A nanobody against a Microbulbifer spore coat protein U domain

Our starting design is a nanobody that sits across several loops and neighbouring strands of a spore coat protein U domain-containing protein from Microbulbifer. Nothing here is measured: all structures and effects on binding are model predictions.

The target: MKHLLGLGAAAALIVAGSAYAGGYEHDYGHDCYECSDSVEILLQGEIECSCEITFNAPAGYLDLNLLFSGAKGLTQVLNVDCNTDDDLQVIFESANEGYLVHQVDDTYKIPYHLLLNAANTVFGTQYAFVDGDDIDVYLDDVGTMAGIYSDTVTITVFVD

The starting nanobody, numbered sequentially: QVQLQESGGGLVQAGGSLRLSCAASGSDSIFNSMGWYRQAPGKQRELVAHSSINGYAYYADSVKGRFTISRDNAKNTVYLQMNSLKPEDTAVYYCNAQLQDESGILLDYWGQGTQVTVSS

A model of the two together, with the target as the first chain:
Amino acid sequence: MKHLLGLGAAAALIVAGSAYAGGYEHDYGHDCYECSDSVEILLQGEIECSCEITFNAPAGYLDLNLLFSGAKGLTQVLNVDCNTDDDLQVIFESANEGYLVHQVDDTYKIPYHLLLNAANTVFGTQYAFVDGDDIDVYLDDVGTMAGIYSDTVTITVFVD
Amino acid sequence: QVQLQESGGGLVQAGGSLRLSCAASGSDSIFNSMGWYRQAPGKQRELVAHSSINGYAYYADSVKGRFTISRDNAKNTVYLQMNSLKPEDTAVYYCNAQLQDESGILLDYWGQGTQVTVSS
Repeated sequence: MKHLLGLGAAAALIVAGSAYAGGYEHDYGHDCYECSDSVEILLQGEIECSCEITFNAPAGYLDLNLLFSGAKGLTQVLNVDCNTDDDLQVIFESANEGYLVHQVDDTYKIPYHLLLNAANTVFGTQYAFVDGDDIDVYLDDVGTMAGIYSDTVTITVFVD
Repeated sequence: QVQLQESGGGLVQAGGSLRLSCAASGSDSIFNSMGWYRQAPGKQRELVAHSSINGYAYYADSVKGRFTISRDNAKNTVYLQMNSLKPEDTAVYYCNAQLQDESGILLDYWGQGTQVTVSS
């Protein structure tokens, strides 16, 4: 009961209780030969949704051969473990807007994009994702100036 | 030590077909990727086809619909079926395999190349 209504003590006498006459559909002679009562107790708790993302690069970066354009096949880079059976989505975001940028002189840069299961992707676009899907780097061109080129990719996996 | 051996190149008339094979030896691991590149005289080496570790295929636009890549991980072998060949497909074709080492560095392995010549 949320609360008792105080209007007229007669309303307080209307307890929404049930009298249980055990084993009979009707009462004979006003005697009760079986007495029982029961209550249902709701036991409840919540397990919140959670996802764990593992990046398979112990050094914290992927070292790429920049002398050849084309696909750079990677070990399964991303493992996702969520405590739900719902469908997953992924978004890839590039800090350098789809370029590997020379560390010293940012006028030297190499265009690239990602493949998801060998299909071209666009940074900032949502794609269906399954744990274990292939992610490859595709270099659209090669670098000519000596030096380190880099970009940071943010990979966001979520339940949709 | 990983070694790659191509076979199946040769001379073919335009409109013809060839099948290239590349067998890898010297590794117990499944390669991260296997693929085919080609280089015509005076040009940069270019990707033709790429097979991901799970067998998804990527093709250069110039060969899409004509070439088919496949791999047999049990044999460490990659194939390139080339149909409807054009004179522009004339090049040395190189097998590539990629393997991530213990440090996370992606190592490239290359075959010696096989000549494909398409006569007009």

In CDR2, H50 hydrogen-bonds to target D136, S52 and N54 bond to target D134, and Y58 rests on target L115, A118 and Y138. CDR1, CDR3 and the framework cover the target's stretch from N65 to T75. Each candidate makes substitutions in the nanobody and is compared with the parent sequence, the best design so far.

With N54A+G104N, the predicted complex seems far more loosely bound. Binder N54 bonds to target D134 and the G132 backbone, and alanine lacks its amide, while G104 has no steady contact. The model cannot place this candidate reliably, and we cannot separate the substitutions.

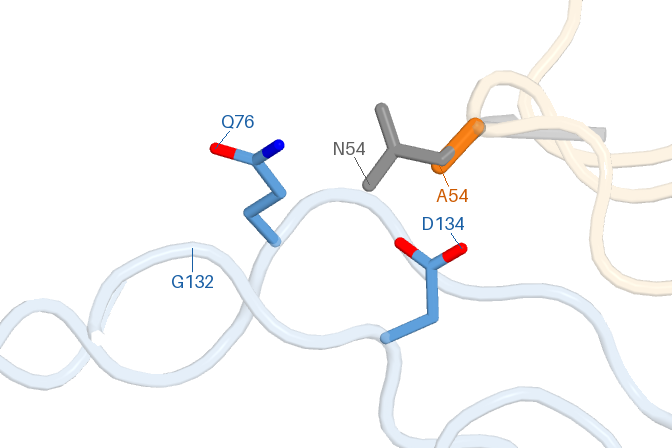
N54A is overlaid on the parent pose near target G132 and D134, with the old side chain gray, the new orange and target residues blue. Only one of the repeated predictions is pictured each time, with dashes for its possible hydrogen bonds; only those that persist from model to model count as bonds in the text.

Honestly, the N32D+H50F mutant looks like a big step backward in predicted binding. Binder N32 gives up its amide beside target T75, and phenylalanine cannot replace histidine's hydrogen bond to target D136. Either could matter; no dependable pose emerges.

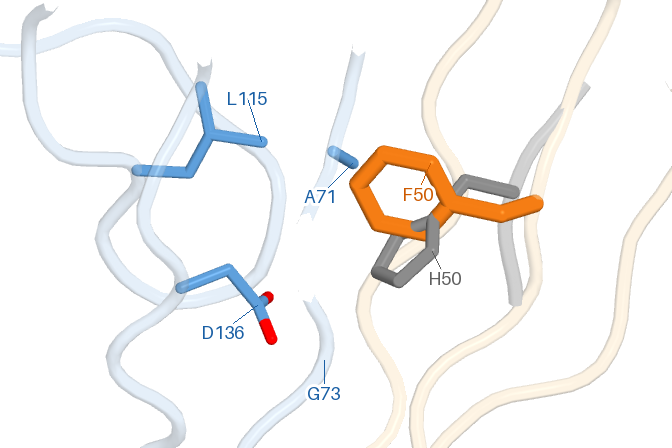
H50F is overlaid on the parent pose near target A71 and D136.

Think of N54L as a major downgrade to predicted binding. The pose is again uncertain, now from a single substitution. Leucine is roughly asparagine's size but cannot hydrogen-bond through its side chain, so the pocket at target G132 and D134 probably needs polarity.

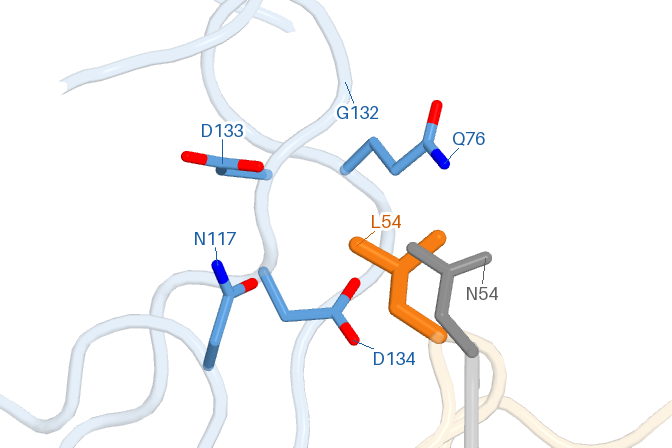
N54L is overlaid on the parent pose near target G132, D133 and D134.

With S52G, the modelled complex seems about as tightly bound. Glycine loses serine's hydrogen bond and only grazes target D134, so that bond appears dispensable. We keep the parent sequence.

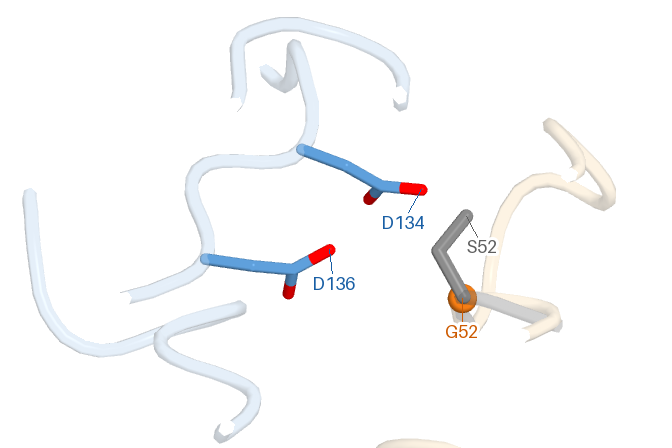
S52G is shown beside target D134 and D136.

The Y58I mutant looks like a large step backward in predicted binding. Tyrosine lies against target L115, A118 and Y138, whereas isoleucine yields no trustworthy pose. Being hydrophobic is apparently not enough; the patch may need a broad, flat ring.

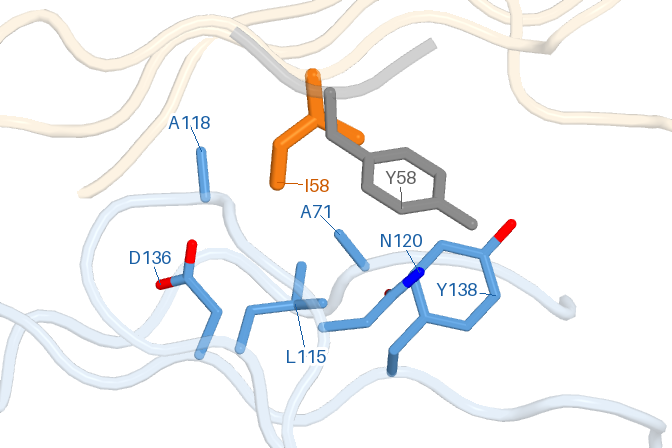
Y58I is shown near target L115, A118 and Y138.

Think of Q100W as an upgrade to predicted binding. Glutamine only brushes the target, but tryptophan nestles among target L62, L64, L74 and V77 and bonds to the G73 backbone. Covering those nonpolar residues plausibly outweighs a lost bond from binder Y37 to target A71. This becomes the parent sequence.

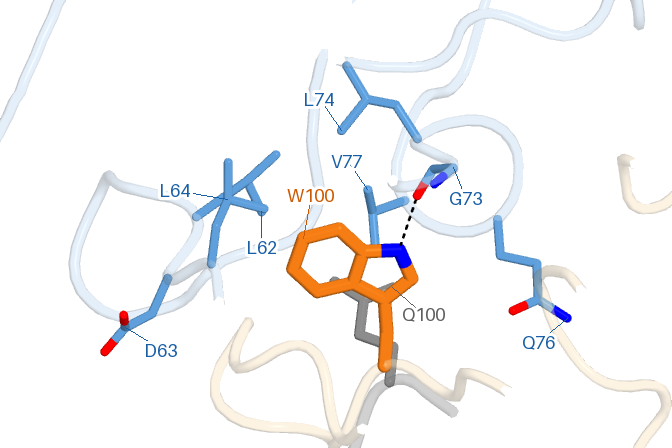
Q100W is shown among target L62, L64, G73, L74 and V77.

With G104L, the predicted complex seems much more loosely bound. In this parent, binder G104 makes a backbone hydrogen bond with target D63. Leucine instead leans on target A57 and P58, and binder W100 loses target L62. The loop may need glycine's smallness or flexibility.

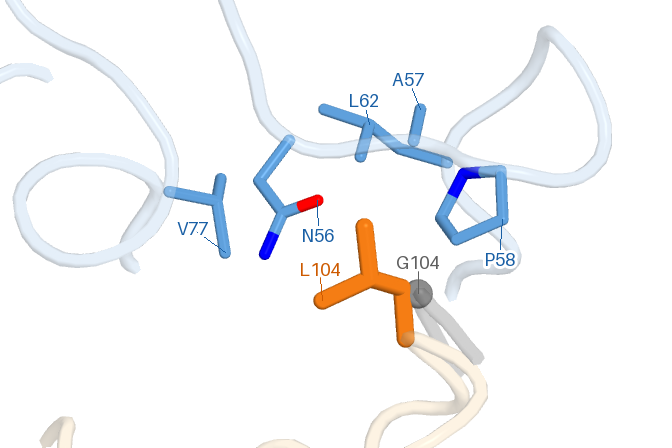
G104L is shown near target A57, P58 and L62.

The Y56F+A57S+L106I+D108Y mutant looks like a big step backward in modelled binding. In the parent, binder Y56 touches target N117, L106 meets target D63 and K72, and A57 and D108 contribute little contact. With the new pose unresolved, we cannot single out a cause.

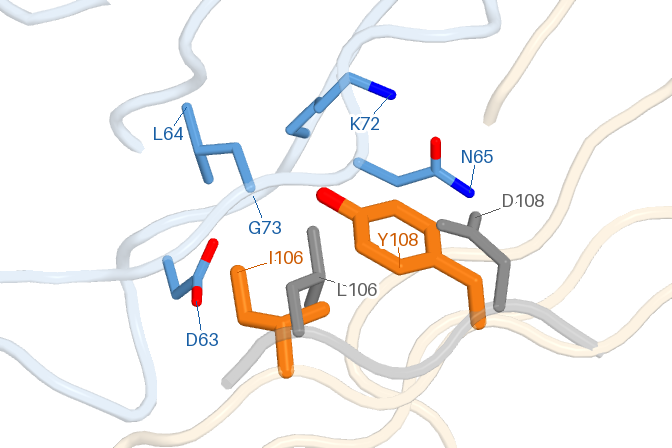
L106I and D108Y are overlaid on the parent pose near target D63, N65 and K72.

Think of N32S+I53R as an upgrade to predicted binding. Serine keeps the bond to the target G73 backbone. Arginine, like isoleucine, lies along target T75 and Q76, and its backbone now bonds to target D134. Positive charge may suit that acidic neighbourhood, though neither substitution is tested alone. Both carry forward.

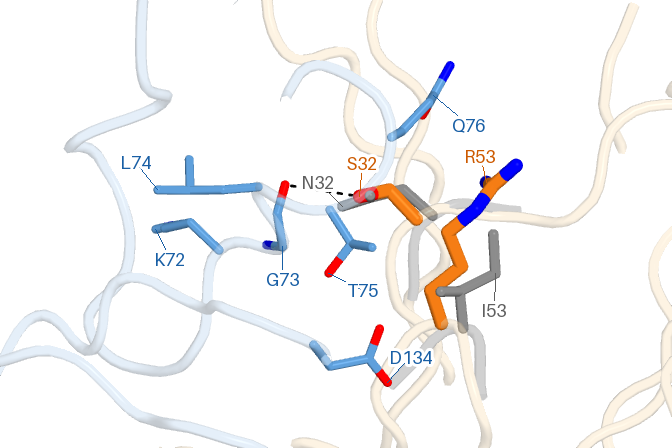
N32S and I53R are shown near target G73, T75, Q76 and D134.

With Y56K+Y58F, the modelled complex seems just about as tightly bound. Lysine still touches target N117, and phenylalanine still covers target L115, A118 and Y138. That suggests the ring at binder position 58 matters more than its hydroxyl. The parent sequence stays.

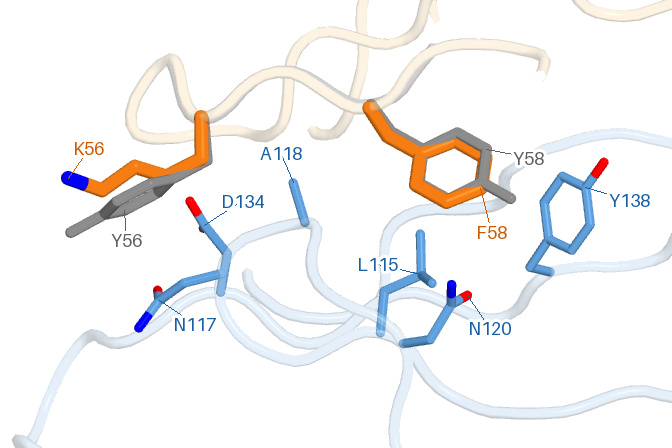
Y56K and Y58F are shown near target L115, N117, A118 and Y138.

Honestly, R53S+Y56M+L99N+L106I looks like a large step backward in predicted binding. Serine lacks arginine's reach along target T75 and Q76, and isoleucine changes the shape facing target L64 and K72. But the model settles on no reliable arrangement, so the blame stays open.

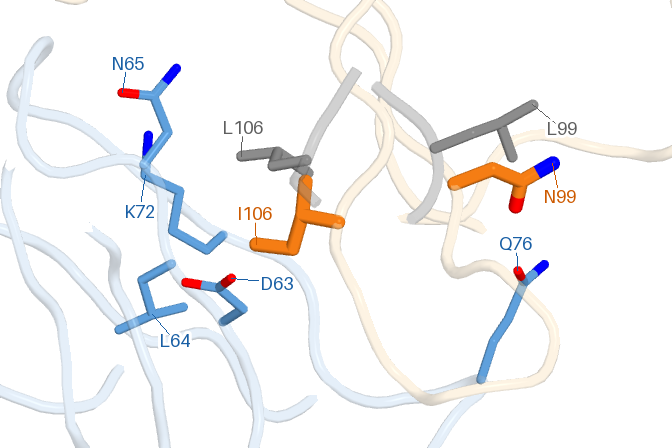
L99N and L106I are shown near target L64, K72 and Q76.

Think of L106Q as neutral for predicted binding. Glutamine keeps leucine's contacts with target D63, L64 and K72 and adds a bond to the N65 backbone. Meanwhile binder S32 loses its bond to target G73, perhaps offsetting the gain. We do not adopt it here.

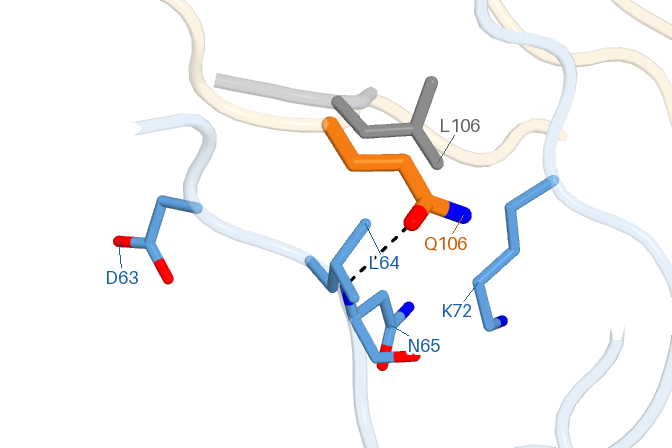
L106Q is shown beside target D63, L64, N65 and K72.

With S32N+R53I+L99R+W100E, the predicted complex seems far more loosely bound. This undoes the earlier favorable pair and adds an arginine with no steady partner. Glutamate bonds to target T75 and Q76 but abandons tryptophan's hydrophobic contacts, and binder G104 loses target D63. These losses may add up.

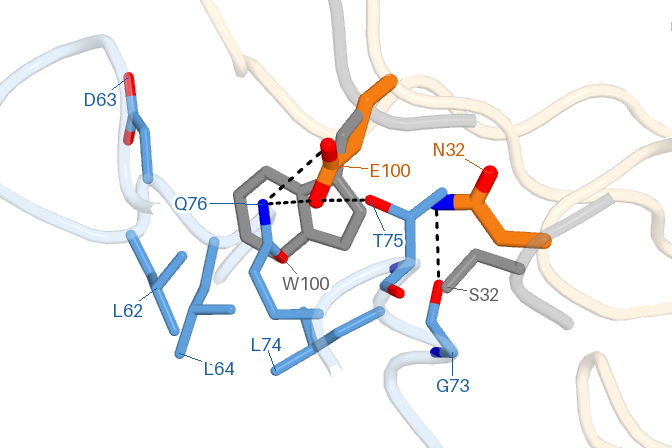
W100E and S32N are shown near target L62, L64, G73, T75 and Q76.

The W100Q+S103N+I105T+L106Q mutant looks like an improvement in predicted binding. Binder Q100 leaves much of tryptophan's patch, but now bonds to target T75 and touches L74. Binder T105 settles against target D63, Q106 bonds to the target N65 backbone, and N103 stays peripheral. Binder R53 also gains a bond to target G132. Since L106Q alone is neutral, the gain seems to need some of its companions. This is our new parent sequence.

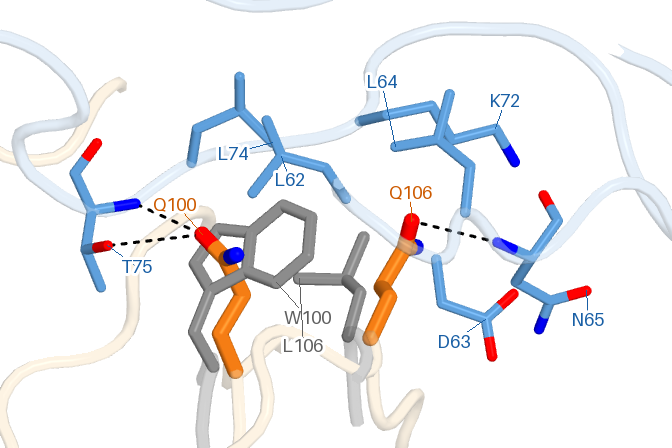
W100Q and L106Q are shown near target D63, N65, K72, L74 and T75.

Think of S32Y+R53E+Y58H+D108S as a major downgrade to predicted binding. The parent's R53 forms a salt bridge with target D134, and glutamate puts like charges together instead, a likely cost. But binder Y32 also loses the bond to target G73, and S108 the bond to target N65. Histidine keeps tyrosine's contacts.

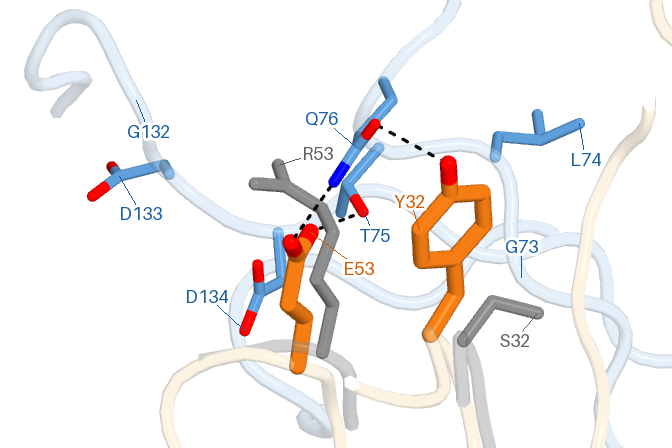
R53E and S32Y are shown near target G73, Q76 and D134.

With R53G+A57V+Q98T+Q100L, the modelled complex seems much more loosely bound. Glycine gives up the salt bridge, threonine loses glutamine's bonds to the target A71 and G73 backbone, and leucine cannot replace the bonds to target T75. Valine hardly engages. The combined loss of polar contacts probably explains it.

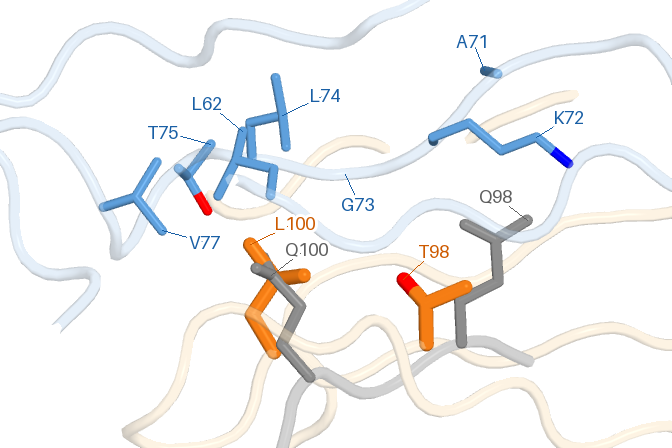
Q98T and Q100L are shown near target A71, G73, L74 and T75.

The S32V+Y58S mutant looks like a big step backward in predicted binding. Valine stays against target G73 and L74 without serine's hydrogen bond. Binder S58 touches only target A118, leaving L115 and Y138. That fits a need for the ring, though either substitution could contribute.

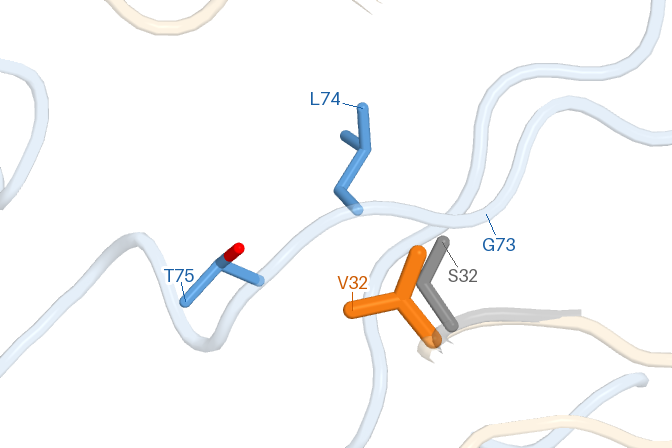
S32V is shown beside target G73, L74 and T75.

The best design, then, differs from the start by N32S+I53R+S103N+I105T+L106Q. It is predicted to bind far better, with a confidently modelled interface.

Its sequence: QVQLQESGGGLVQAGGSLRLSCAASGSDSIFSSMGWYRQAPGKQRELVAHSSRNGYAYYADSVKGRFTISRDNAKNTVYLQMNSLKPEDTAVYYCNAQLQDENGTQLDYWGQGTQVTVSS

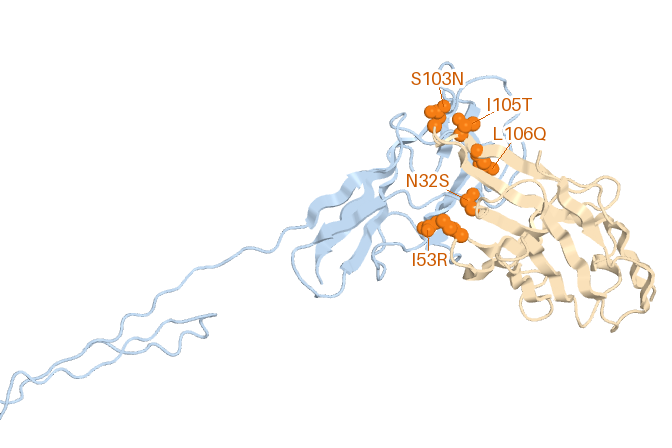
The final complex shows the target in pale blue, the binder in pale orange, and side chains differing from the start as orange spheres.

So what does this target want? In CDR2, the predictions favor asparagine at binder position 54, bonding to target G132 and D134, and tyrosine or phenylalanine at 58, over target L115, A118 and Y138. Less certainly, because the evidence comes from combined substitutions, they favor H50 facing target D136, R53 beside target D134, and a small polar residue at 32 for the target G73 backbone. Binder positions 52 and 56 look more forgiving.

In CDR3, the predictions favor glycine at 104 next to target D63, with Q98, Q106 and D108 bonding along the target's N65 to G73 stretch. Binder position 100 depends on context: tryptophan can cover the target's leucines, while glutamine bonds to target T75 in the best design. The framework's Y37, L47 and W110 complete the interface around target F68 to A71.

The predictions argue against a hydrophobic residue at binder position 54, losing the ring at 58, bulk at 104, and probably negative charge at 53.